# Substitutions at the interface of a minibinder for MraZ

The target was MraZ, a transcriptional repressor of the division and cell wall gene cluster, from an unclassified Akkermansia. Its site comprised several strands, adjoining loops and nearby helices, and was addressed by a 74-residue minibinder.

Target sequence: MLLLSGRRLELPTVKAYTREKFQQLIDKIEATPGYTEAQIDLFIGRLYANCVEAIINAQGKLLIPKQMCEHAQLSSSVRLAARRGYFELWEPSLYEEVSRRENANISDINQSYGIL

Starting binder: METFTFTENNVTIRAEIENGRIKLIIESPDAKLSEVMTVASKFVDEFGGDVDVEYDPRLTKEGDNTYISPKEEQ

The two are predicted to dock like this:
Amino acid sequence: MLLLSGRRLELPTVKAYTREKFQQLIDKIEATPGYTEAQIDLFIGRLYANCVEAIINAQGKLLIPKQMCEHAQLSSSVRLAARRGYFELWEPSLYEEVSRRENANISDINQSYGIL
Amino acid sequence: METFTFTENNVTIRAEIENGRIKLIIESPDAKLSEVMTVASKFVDEFGGDVDVEYDPRLTKEGDNTYISPKEEQ
Repeated sequence: MLLLSGRRLELPTVKAYTREKFQQLIDKIEATPGYTEAQIDLFIGRLYANCVEAIINAQGKLLIPKQMCEHAQLSSSVRLAARRGYFELWEPSLYEEVSRRENANISDINQSYGIL
Repeated sequence: METFTFTENNVTIRAEIENGRIKLIIESPDAKLSEVMTVASKFVDEFGGDVDVEYDPRLTKEGDNTYISPKEEQ
């Protein structure tokens, strides 16, 4: 797993990628229109500099860097969220809050479409 | 609400679908993080959307190290 400290809707989380999914993320960034090659290279270099490789051992345990635990405010348990291309590791109370914010955002868009 | 139960990668999962949202409830208390992630990733890829997973592993400490650990290990 490749771990990054991140945010969703301004709430802190840890993002977890498999090596395959992380490479797919890199490929997608390299193909992003509207940026120079130098801008893309700088951004990708920053991603690699900020990621930490962690291995799920034979006992099913995943080491989380202390700084990432502090960033995401992890304490006693973790809620897993599956996203398109990665996972998020949440403090459960923050997961409830981000879910509320997501529902509010969807409701705003849905007022125009009425399909959800 | 639609609900169905299946076993994938040795993990028993109950899927609940409501209001265009999908939740996977992990009903194997000894399920490993890698097993759950594999199944959840396949579900996301197949349905093309984010998936809530009801799988709450513990944080455990061993010396200065912090781990995400299985919830039930006997």

All structures and effects on binding were computed, and none was measured. Each variant was made from and compared with the reference, the best design up to that point. Residues belong to the binder unless marked as the target's.

## Loops and the edges of the site

The first variant combined G48->D, D56->P and S69->L. The backbone of loop residue G48 had hydrogen-bonded to target R84, D56 had formed a salt bridge with target R79, and S69 had rested against target K61. Following these substitutions, the binder was predicted to bind far less tightly. No reliable complex emerged, leaving the cause unresolved.

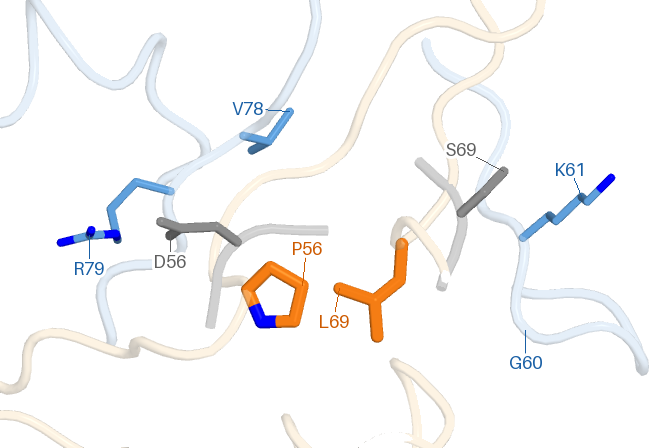
D56->P and S69->L overlaid on the reference pose near target G60, K61, V78 and R79, with old side chains gray, new ones orange and target residues blue. Dashes in these pictures mark polar contacts in a single prediction; the text goes by what most predictions agree on, which may be fewer bonds.

D50->P and R58->Y came next. Loop residue D50 had paired with target R83 and hydrogen-bonded to the backbone of target R84, while R58 had grazed target S76 and S77. The expected effect on affinity was detrimental. Y58 lay against target S77, and P50 still touched target R83, but losing the carboxylate's polar bonds may have outweighed these contacts.

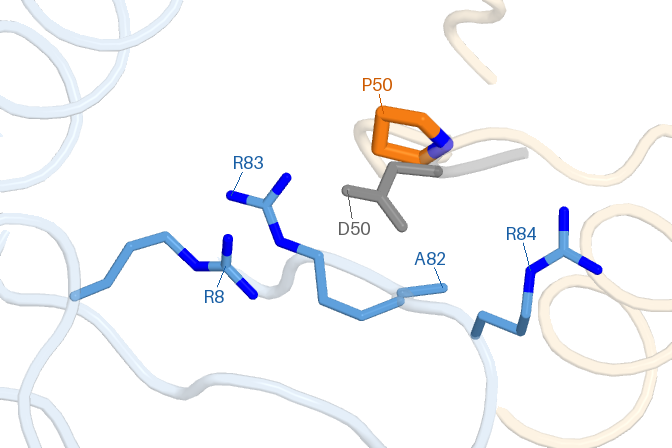
D50->P beside target R8, A82, R83 and R84.

S34->Q altered a helix residue that had brushed target I56, and K61->D a strand residue with no lasting contact. Modelled with the target, this variant appeared to be a stronger binder and became the reference. Q34 settled against target I56, and D61 formed a salt bridge with target K66. Longer reach and complementary charge could each have helped.

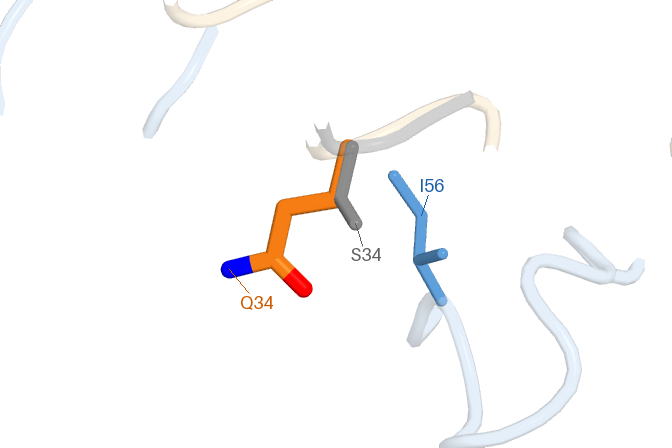
S34->Q beside target I56.

## The C-terminal strands

G48->D was then combined with R58->F and Y67->P. G48 had bonded to target R84, R58 had skimmed target S76 and S77, and Y67 had covered target K61, L62 and L63. The predictions suggested a far less potent binder, with no dependable pose. Proline lacks a backbone NH and may have distorted the last strand, although its effect was not isolated.

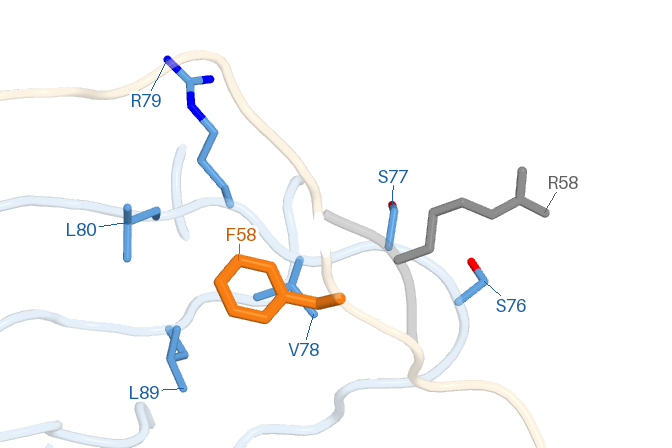
R58->F overlaid on the reference pose near target S76 to L80 and L89.

Y67->P and S69->L together replaced last-strand residues that had lain along target K61 to L63. Introducing them sharply lowered the predicted affinity. The binder again could not be placed reliably, consistent with disruption of a strand that paired with the target's backbone.

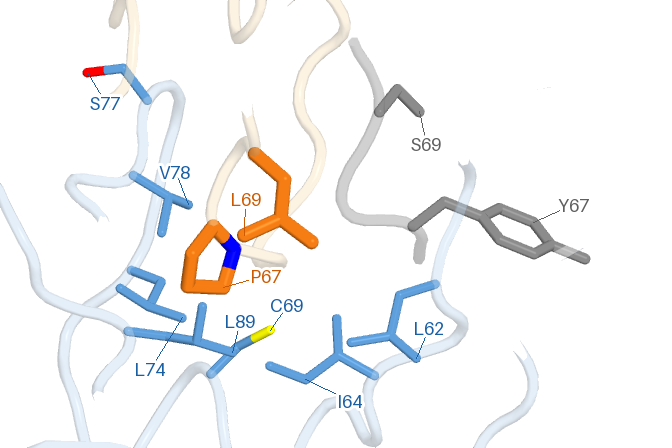
Y67->P and S69->L overlaid on the reference pose near target L62, I64, C69, L74, S77, V78 and L89.

E54->Q changed a residue at the fringe of target R79, and T66->E one that had paired with the backbone of target I64 and hydrogen-bonded to target K66. In the model, the pair left the binder much worse at binding. No credible pose was found. Glutamate favors strands less than threonine does, which may have mattered.

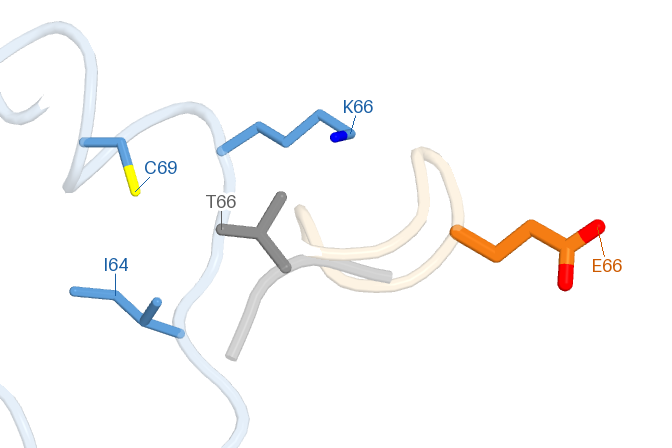
T66->E overlaid on the reference pose near target I64, K66 and C69.

E62->Q neutralized a strand residue that had formed a salt bridge with target K61. The binder was then predicted to bind less tightly. Q62 hardly reached the lysine, and the bonds from D56 to target R79 and from P57 to target V78 also disappeared. Since glutamine is similar in size, the charge was probably what counted.

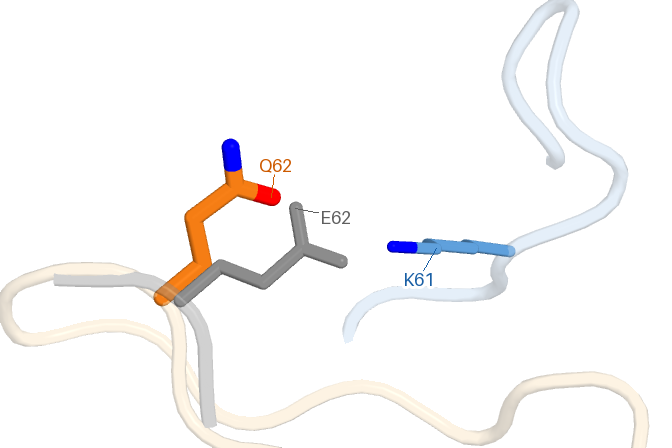
E62->Q beside target K61.

T60->M altered a residue on the same strand with no persistent target contact. Its computed effect on affinity was unfavorable. M60 made no lasting contact either, while L59, T66 and Y67 lost packing against target C69, I64 and L62, respectively. The cost seemed indirect, perhaps because the β-branched threonine had steadied the strand.

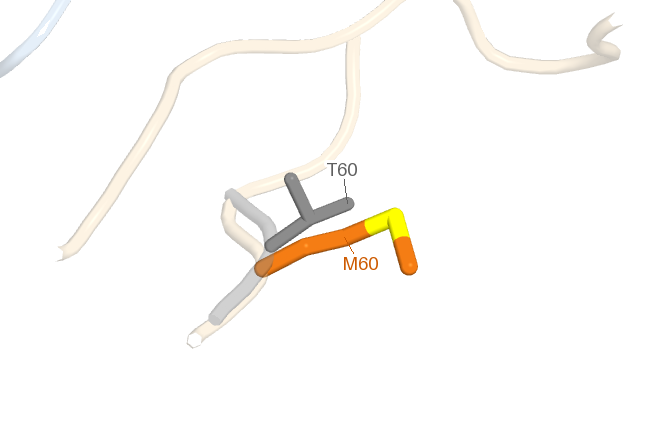
T60->M, with no target residue near enough to draw.

## The nonpolar contacts

V44->W, Y55->L and I68->P were tested together. Helix residue V44 had touched target A82 and R84, Y55 had paired with the backbone of target L80, and I68 had paired with that of target L62 while contacting target I64 and L89. The modelled variant appeared to be a far weaker binder and had no reliable pose. Proline could not have donated the backbone hydrogen bond at 68, one of several possible causes.

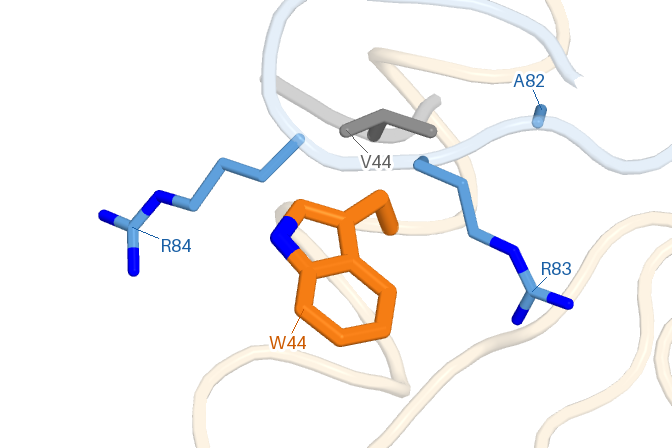
V44->W overlaid on the reference pose near target A82, R83 and R84.

Y55->H and L59->F changed the partner of target L80 and a leucine nestled among target C69, L74, S75, S76 and V78. They were predicted to render the binder far less potent. Neither new residue held a target contact, and M37 lost target L80. The phenylalanine ring may have fitted the leucine's pocket poorly, though histidine could also have contributed.

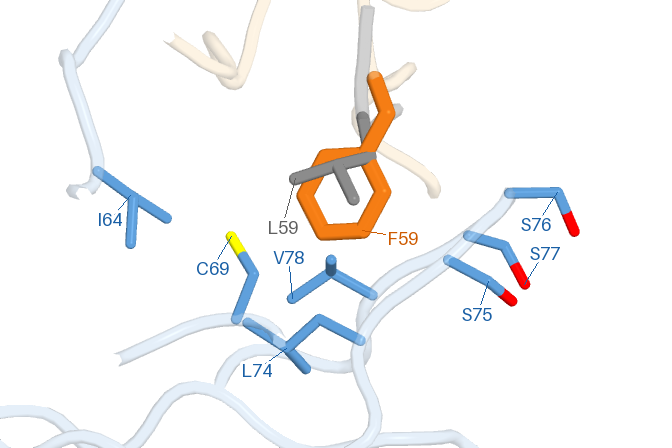
L59->F near target I64, C69 and L74 to V78.

The next variant carried E27->L, L59->E and Y67->P. Loop residue E27 had made no stable contact, L59 had filled its pocket, and Y67 had covered target K61 to L63. Introducing these lowered the computed affinity. The binder shifted, leaving L27 and P67 without steady partners and E59 only grazing target K61. The pocket probably disfavored a charge, and new contacts, including L33 pairing with target G60, did not compensate.

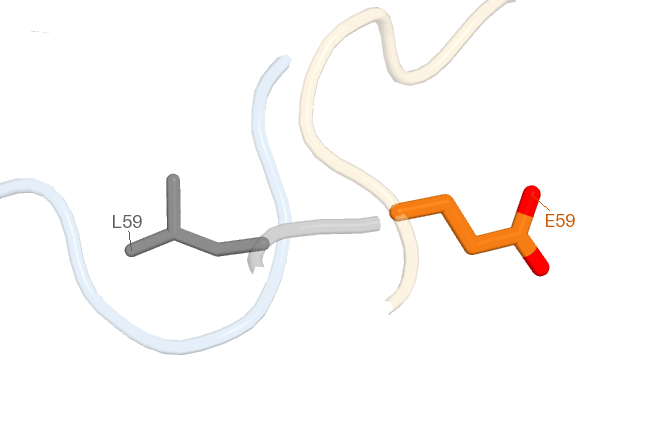
L59->E with the earlier binder overlaid on the new pose and no target residue near enough to draw.

D52->E lengthened a strand residue that had bonded to target R79 and Y95, while I68->V shortened one that had contacted target L62, I64 and L89. In the model, the binder became much worse at binding. E52 merely rested against target Y95. V68 kept its backbone pairing but lost side-chain contact with target L62 and L89, suggesting an underfilled nonpolar patch.

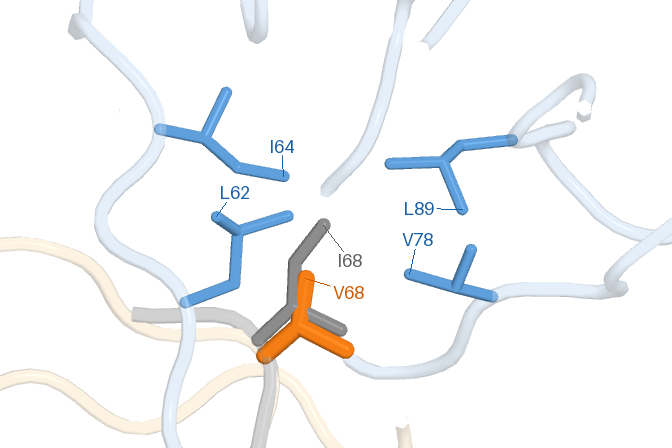
I68->V among target L62, I64, V78 and L89.

## The surface around target R79

D45->Y, G48->Q and D56->Y were combined. Helix residue D45 had by then only brushed target K21, G48 had bonded through its backbone to target R84, and D56 had paired with target R79. With these substitutions, the binder was predicted to bind more tightly, and it became the reference. Y45 had no steady partner, and Q48 kept the backbone bond. Y56 hydrogen-bonded to target R79 and lay against it and target P92, making the ring a plausible but unproven source of the gain.

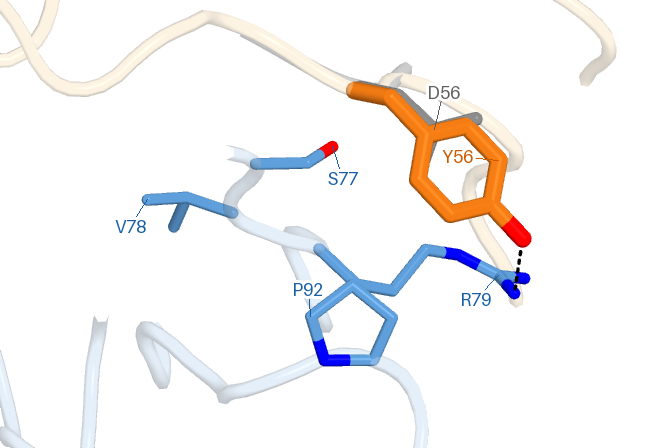
D56->Y beside target S77, V78, R79 and P92.

D52->E was then made alone, at the aspartate that had bonded to target R79 and Y95. The expected effect on affinity was beneficial, and the variant was carried forward. E52 kept the salt bridge but not the bond to target Y95. A40 gained contact with target F87, while D50 lost target R83. These contacts did not clearly explain the gain, but the result pointed to I68->V as the earlier liability, albeit in a different background.

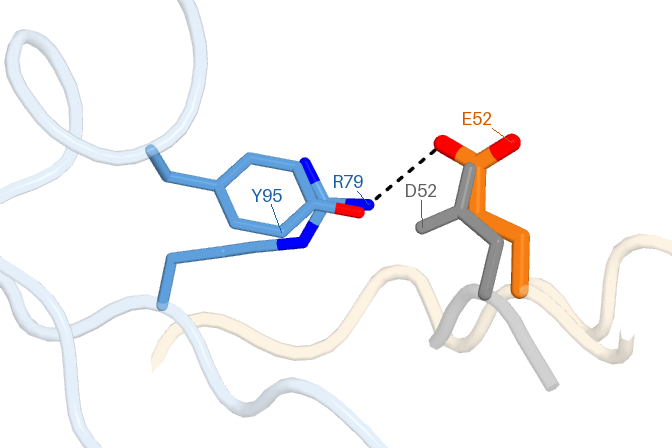
D52->E beside target R79 and Y95.

## The helix and the leucine pocket

V36->A and S41->A trimmed helix residues that had lightly touched target L80 and F87, respectively. Modelled in complex, this variant appeared to be a far weaker binder. A36 lost its contact and A41 remained marginal, while L33 lost target L80 and A40 lost target F87. The original side chains may have helped position the helix.

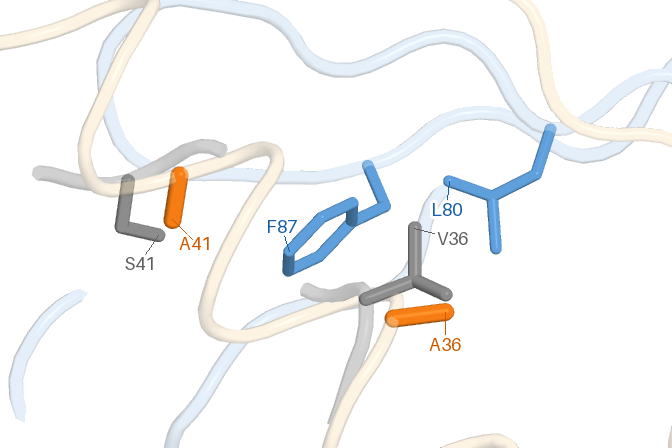
S41->A and V36->A near target L80 and F87.

M37->F, V53->I and L59->Y each added bulk. M37 had lain against target M1, L80 and F87, the V53 backbone had bonded to target R79, and L59 had occupied its pocket. The set was predicted to make the binder far less potent. No trustworthy pose remained, so crowding was only a possible explanation.

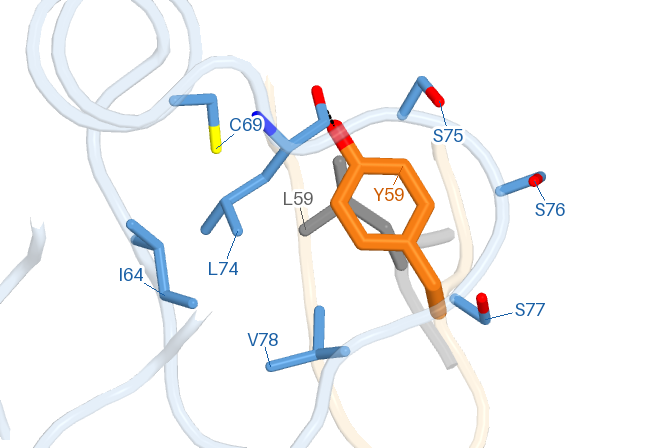
L59->Y overlaid on the reference pose near target I64, C69 and L74 to V78.

L59->T alone replaced the leucine that had contacted target C69 and L74 to S76. Introducing it greatly lowered the predicted affinity. T59 hydrogen-bonded to the backbone of target S75 but lost the other pocket contacts, and I68 lost target L62 and L89. A short polar side chain evidently could not replace leucine's nonpolar reach.

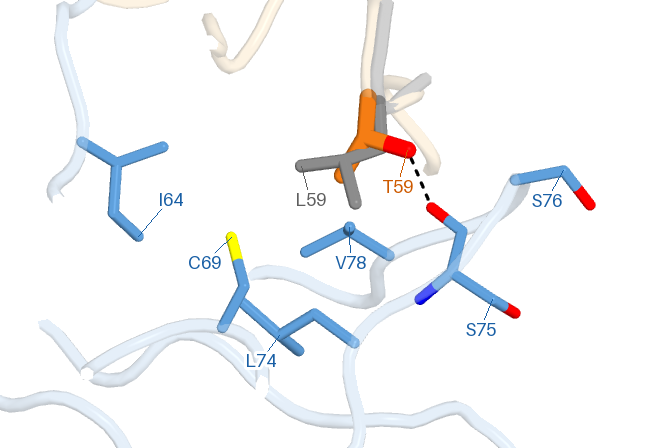
L59->T near target I64, C69, L74, S75, S76 and V78.

M37->Q, S41->I and V44->W all lay in the helix. M37 had contacted target M1, L80 and F87, S41 had grazed target F87, and V44 had skimmed target A82 to R84. In the model, these left the binder much worse at binding. Q37 retained only target F87, I41 had no lasting contact, and W44 leaned on target R84. Placing a polar amide on a nonpolar patch may have contributed.

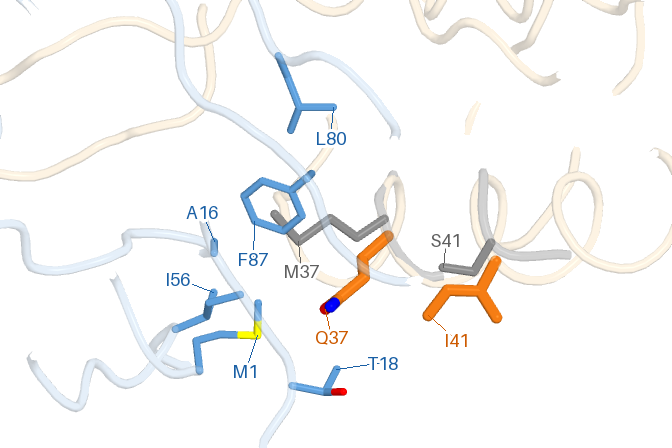
M37->Q and S41->I near target M1, A16, T18, I56, L80 and F87.

## What the target wants from a binder

The best design carried S34->Q, D45->Y, G48->Q, D52->E, D56->Y and K61->D. It was predicted to bind far better than the starting design, with a confidently modelled interface.

Final binder: METFTFTENNVTIRAEIENGRIKLIIESPDAKLQEVMTVASKFVYEFQGDVEVEYYPRLTDEGDNTYISPKEEQ

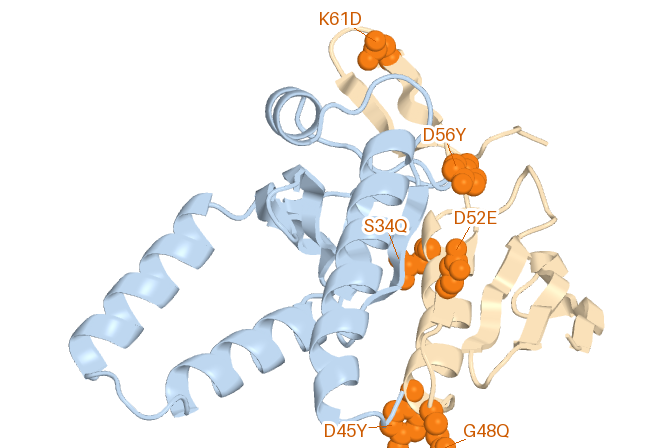
The final complex, with the target pale blue, the binder pale orange and side chains that differ from the start as orange spheres.

The predictions favored backbone pairing from Y55, P57 and L59 to target L80, V78 and S76, and from T66 and I68 to target I64 and L62. Nonpolar side chains accompanied this pairing: leucine at 59, the most directly supported, isoleucine at 68, and L33 and M37 against target L62, L80 and F87. Acids at 52, 61 and 62 complemented target R79, K66 and K61. Tyrosine at 56 and glutamine at 34 added packing, although neither was tested alone.

The predictions disfavored prolines in the last strand, aromatic or polar replacements at 59, neutralizing E62, and trimming the helix face. Even T60, which had no steady contact, was better kept than replaced with methionine.